# Helical side chains against a biotin carrier protein

The starting design is an 85-residue, three-helix minibinder set against the biotin carboxyl carrier protein subunit of acetyl-CoA carboxylase from Bacteroidota.

Target: MEEKEKYKILVIDDVKYQTRLTKKFEKRKSYIPVDLNKLISFISGTVSKLSVSKGSKINKGEELLILEAMKMKNRILSPKTGKIKSINVEIGQRIAKNDVILEFEK

Starting design: GIEDLIESYFQEFADIYEARGGDSPEAYELARELAEDMIDTTDQAMEAMEHGLSEEDAMEFVRMMMDNILVAFEDNLKRLKAAEQ

This is the structural model for those sequences.
């Protein structure tokens, strides 16, 4: 209860502060273009398992890979049904947040 | 719209934490870290709309990212609970 209440307050306040660009004479914040055919990582980590390859046909919710980060093992599931156009990572590779993991065919 | 979608994801995140988090300091830190990733996703979607992405496509981006954040949250909470045994 208390933790749930604190979480909501934090999110509201953080969203307000993060959407305000109050920098005097500073460069613009970097913009990362959104491409719905590219799967980007939400976390930095190391690819420990790769379950698909170029040309794989996959359904929404199927496992694509596992990222290990900060002692977490994160299953990365396909956000959509489709066919894999390319794989931009390999097992053992360290990737950063927002790196492109793979691309879907249009 | 997109505000309601984002709010529903944060509500689901809070519900997962309430159901599986317990009083564990490790669960709290995991929740804090993943909530920051959800906030980052929100910011990315809003910035994309400022640069011309339709609200419909921004909502799809939110779904793509936050579905996986929730999967990670639940999976790692289950691992923490299993480690207690």
């Amino acid at each position: 209860m208390e933790e749930k209440e604190k979480y909501k307050i934090l999110v509201i306040d953080d969203v307000k502060y993060q959407t305000r660009l109050t920098k005097k004479f500073e460069k613009r914040k970097s913009y990362i273009p959104v491409d719905l055919n590219k799967l980007i990582s939400f976390i930095s980590g190391t690819v420990s398992k790769l379950s698909v390859s170029k040309g794989s046909k996959i359904n929404k919710g199927e496992e694509l890979l596992i990222l290990e980060a900060m002692k977490m093992k994160n299953r990365i599931l396909s956000p959509k049904t489709g066919k894999i156009k390319s794989i931009n990572v390999e097992i053992g590779q360290r990737i950063a947040k927002n790196d492109v993991i793979l691309e879907f065919e249009k | 719209g997109i505000e309601d979608l984002i709010e529903s994801y944060f509500q689901e995140f809070a519900d997962i934490y309430e159901a599986r988090g317990g009083d564990s300091p490790e669960a709290y830190e995991l929740a804090r870290e993943l909530a920051e990733d959800m906030i980052d996703t929100t910011d990315q979607a809003m910035e994309a709309m400022e640069h011309g992405l339709s609200e419909e496509d921004a909502m799809e981006f939110v779904r793509m990212m936050m579905d996986n954040i929730l999967v990670a949250f639940e999976d790692n909470l289950k691992r923490l609970k299993a480690a207690e045994q």

All structures and outcomes here are computed predictions, and none has been confirmed by experiment.

The binder sits on its second and third helices. Its F61, M64, M65 and I69 cover a hydrophobic surface formed by target V34, L36, I40, F42 and P79. Binder D37 and D40 pair with target K97, and binder D75 with target R75, while binder Q44, N68 and N76 supply hydrogen bonds. Below, residues belong to the binder unless marked as the target's.

## 1. E18Y + D57N

E18, in helix 1, grazes target K4, and D57, in helix 3, rests on target L36. The calculation is indifferent to the pair, so the start remains the working design. The pose shifts, Y18 finds no lasting partner, and N57 still meets target L36, a contact that apparently needs no charge.

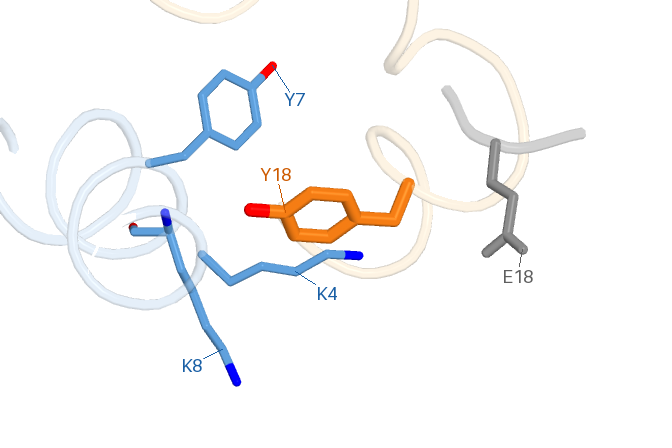
E18Y near target K4, Y7 and K8, with the old side chain gray, the new one orange and target residues blue. The close-ups each come from a single predicted structure, whose polar contacts are dashed; only those that persist from model to model count as bonds in the text.

## 2. I39K + D67E

I39, in helix 2, lies against target Q18, while D67, in helix 3, just reaches target K60. Expected affinity is about the same, and neither edit is kept. K39 preserves the packing and E67 forms a salt bridge with target K60, which may only repay the cost of shedding water.

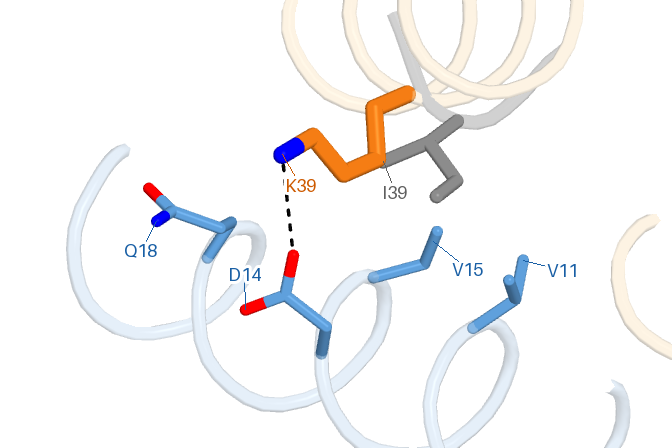
I39K beside target V11, D14, V15 and Q18.

## 3. F10L + E18Q

In helix 1, F10 has no stable target contact and E18 brushes target K4. The model finds binding about as likely, and the working design stands. In a shifted pose, L10 meets target L10, and F13 and Y17 reach target I12. This extra packing seems to add little.

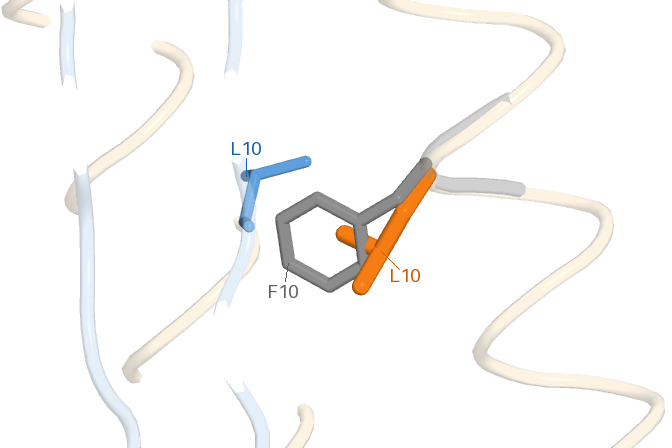
F10L by target L10, with the old binder overlaid on the new pose.

## 4. D40S + N76L

D40, in helix 2, forms a salt bridge with target K97. N76, in helix 3, touches target M72 and hydrogen-bonds to target N74. The pair is strongly disfavored by the calculation and is dropped. S40 scarcely reaches the lysine, and L76 packs without the hydrogen bond. Either polar loss could be responsible.

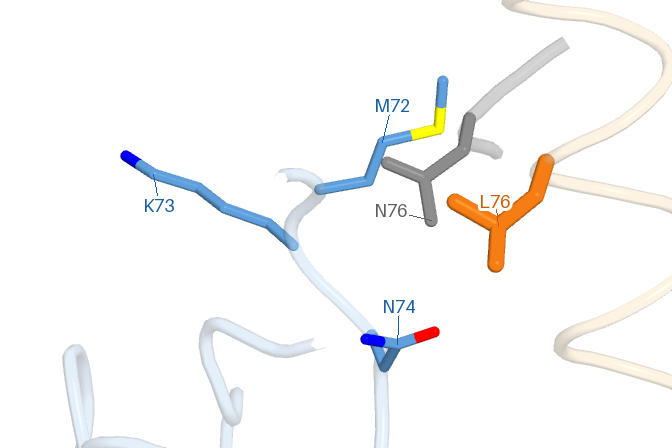
N76L beside target M72, K73 and N74.

## 5. I39V + D75N

I39 contacts target Q18, and D75, in helix 3, pairs with target R75. These edits are expected to reduce affinity and are discarded. The pose moves, bringing V39 to target T19 and T22, while N75 has no lasting contact. The lost salt bridge is a plausible cause, though it is not isolated.

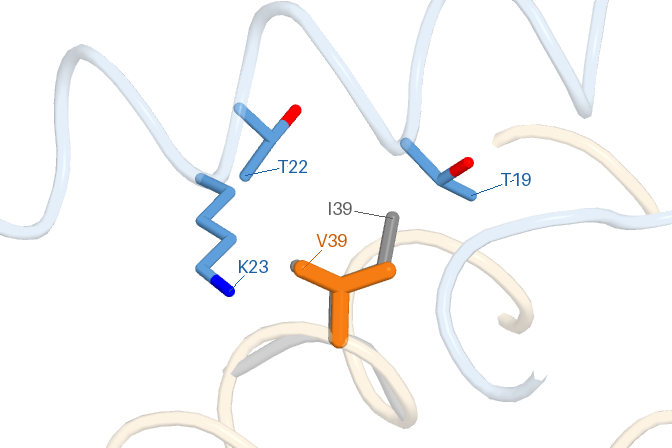
I39V near target T19, T22 and K23, with the old binder overlaid on the new pose.

## 6. Q11I + N76R

Q11, in helix 1, skims target K8, and N76 engages target M72 and N74. By the model, this variant is less likely to bind, so it is set aside. I11 has no steady partner. R76 keeps the methionine contact but loses the hydrogen bond, and N68 and A72 lose some packing, suggesting that arginine disturbs the local fit.

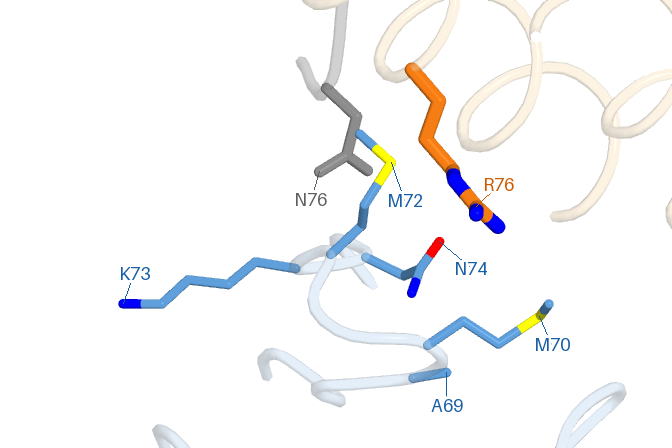
N76R among target A69, M70, M72, K73 and N74.

## 7. A14G + N76K

A14, in helix 1, has no regular target contact, whereas N76 bonds to target N74. Expected affinity falls sharply, and the edits are dropped. K76 retains that hydrogen bond, yet A72 loses its packing against target N74. Lysine may be too long here, or glycine may destabilize helix 1.

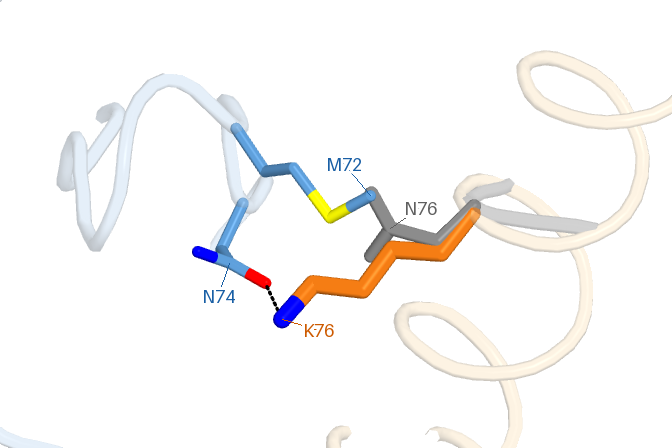
N76K by target M72 and N74, with the old binder overlaid on the new pose.

## 8. F13L + D67S

F13, in helix 1, lacks a stable target partner, and D67 grazes target K60. The calculation shows no real preference, leaving the working design unchanged. Neither new residue holds a target contact, consistent with both positions being peripheral.

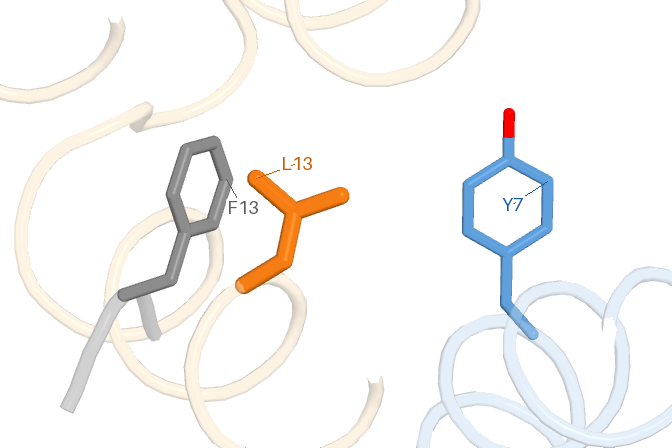
F13L near target Y7.

## 9. E33F + L34Y

In helix 2, E33 only brushes target M70 and M72, and L34 hardly reaches target F42. The calculation favors this pair, which enters the working design. F33 lies against target I43 and M72, while Y34 meets target F42 and M72 and hydrogen-bonds to target N74. As the pose shifts, N76 transfers its hydrogen bond to the backbone of target K73. The rings probably fill loosely covered hydrophobic space, although their contributions cannot be separated.

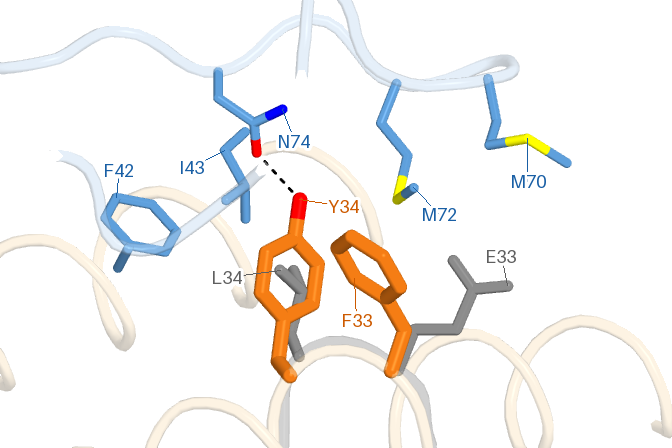
L34Y and E33F with target F42, I43, M70, M72 and N74.

## 10. A35R + T42S

Neither A35 nor T42, both in helix 2, touches the target consistently. Predicted binding hardly changes, and the edits are not retained. In an altered pose, R35 bonds to the backbone of target D14, perhaps too exposed a contact to matter, while S42 stays free.

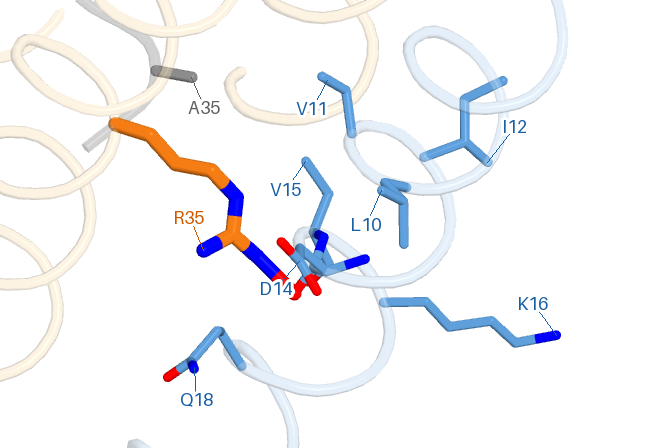
A35R near target D14 and its neighbors I12, V15 and K16.

## 11. F61M + A72E

In helix 3, F61 covers target V34 and I40, and A72 sits against target F42 and N74. The model makes this variant far less likely to bind, and it is discarded. M61 keeps only the valine contact. E72 gains a salt bridge and a backbone hydrogen bond with target R75, but the pose shifts, and positions 34, 37 and 72 lose their packing against target F42. The new polar contacts apparently cannot replace that hydrophobic cover.

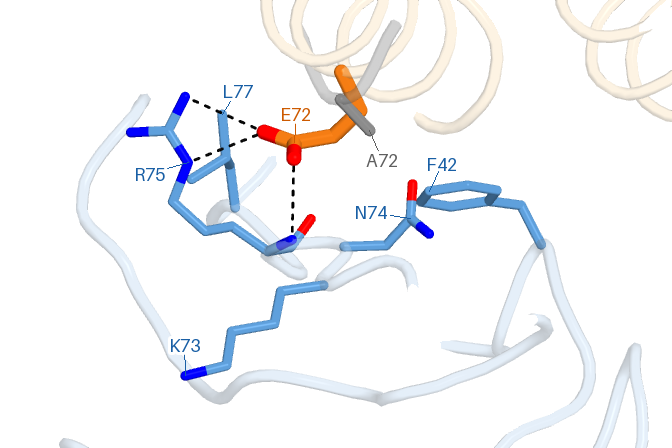
A72E among target F42, K73, N74, R75 and L77.

## 12. M64R + N76H

M64, in helix 3, rests on target L36 and P79, while N76 contacts target M72 and the K73 backbone. A large reduction in affinity is expected, so neither edit stays. Both replacements preserve those contacts, and R64 adds a bond to the backbone of target L36. The contacts do not explain the loss.

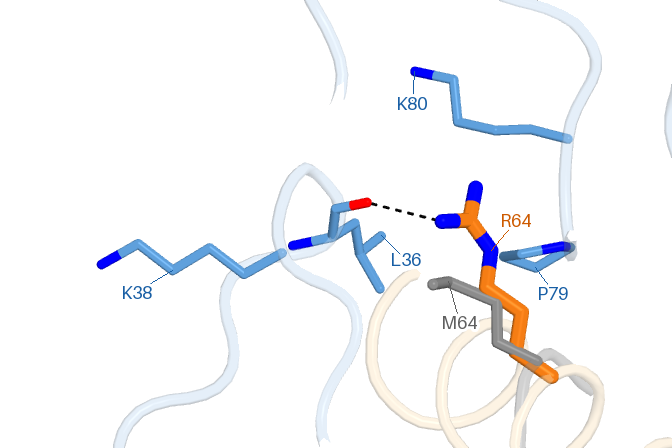
M64R beside target L36, K38, P79 and K80.

## 13. A35K + D43E

In helix 2, A35 has no lasting partner and D43 skims target L21. The calculation treats the pair as neutral, and the working design holds. K35 forms a salt bridge with target D14, and E43 grazes target F25. Another ion pair at the rim seems to offer little.

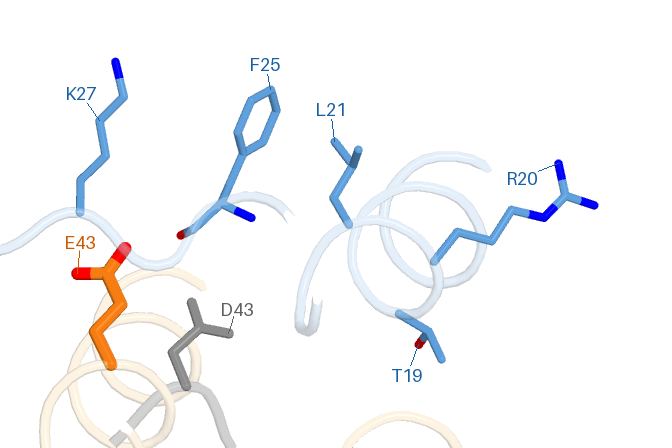
D43E near target T19, R20, L21, F25 and K27.

## 14. Q44F + M65V

Q44, in helix 2, hydrogen-bonds to target N98, and M65, in helix 3, covers target I40 and F42. The calculation heavily disfavors the edits, and they are dropped. The binder cannot be placed reliably, so its new contacts are unknown. Phenylalanine lacks glutamine's amide, and valine is shorter than methionine and less suited to helices; either could matter.

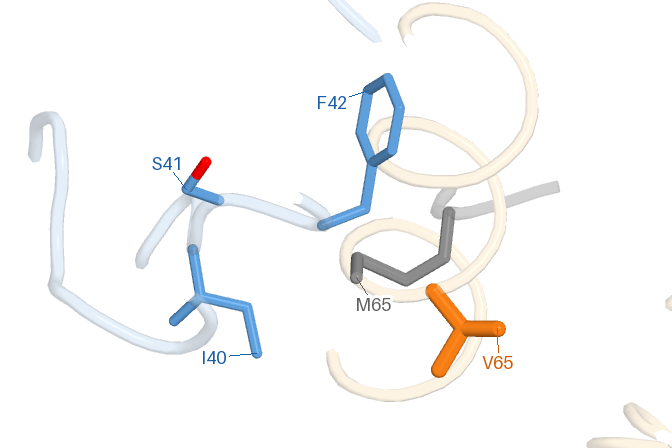
M65V by target I40, S41 and F42, with the variant overlaid on the earlier design's pose.

## 15. F33M + I39M

F33 contacts target I43 and M72, and I39 touches target Q18. Binding is about equally likely by the model, and neither edit is adopted. M33 keeps only target M72, while M39 meets target L21. Position 33 may therefore accept a hydrophobic side chain without a ring.

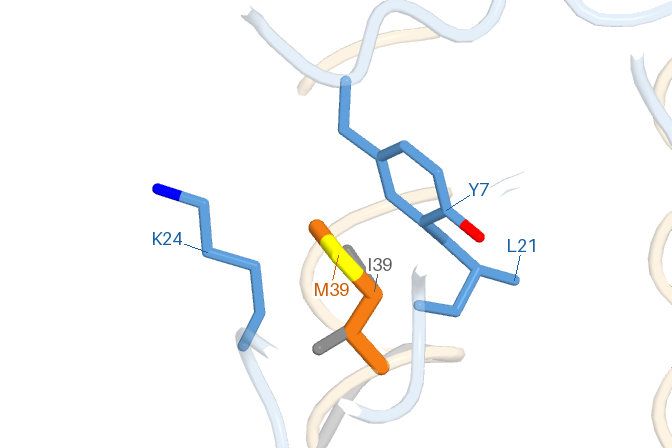
I39M near target Y7, L21 and K24, with the old binder overlaid on the new pose.

## 16. D37P + M46F

In helix 2, D37 lies against target F42 and pairs with target K97, while M46 has no steady target contact. The edits are expected to enhance affinity, and both are kept. P37 retains the packing without the salt bridge, and F46 remains off the interface. In the shifted pose, F33 gains packing against target M70 and Y34 against target N74, while A72 leaves target F42. Nonpolar proline may suit the neighboring ring or bend the helix usefully, but F46 could also act through the binder's fold.

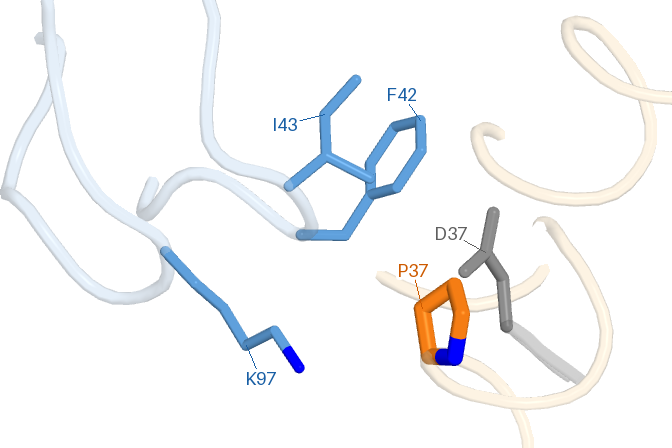
D37P beside target F42, I43 and K97.

## What the target wants

The best design carries E33F + L34Y + D37P + M46F. The calculation strongly favors it over the start and predicts its interface with confidence.

Final design: GIEDLIESYFQEFADIYEARGGDSPEAYELARFYAEPMIDTTDQAFEAMEHGLSEEDAMEFVRMMMDNILVAFEDNLKRLKAAEQ

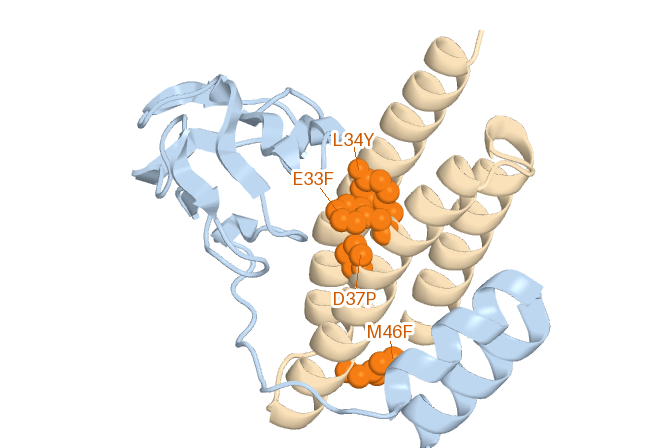
The final complex, with the target pale blue, the binder pale orange and side chains that differ from the start as orange spheres.

The predictions favor hydrophobic cover over target F42, I43, M70 and M72: a large nonpolar residue at binder position 33, tyrosine at 34 to pack and bond to target N74, and proline at 37, tested only alongside F46. They also favor keeping F61, M64 and M65 on the adjoining hydrophobic surface, with a small residue at 72.

Around this core, the favored designs retain amides at 44, 68 and 76, and acids at 40 and 75 facing target K97 and R75. Every variant with a bulkier residue at 76 is disfavored, though each carries a second edit. The predictions argue against trading central packing for polar contacts, and show no benefit from the salt bridges added at positions 35 and 67.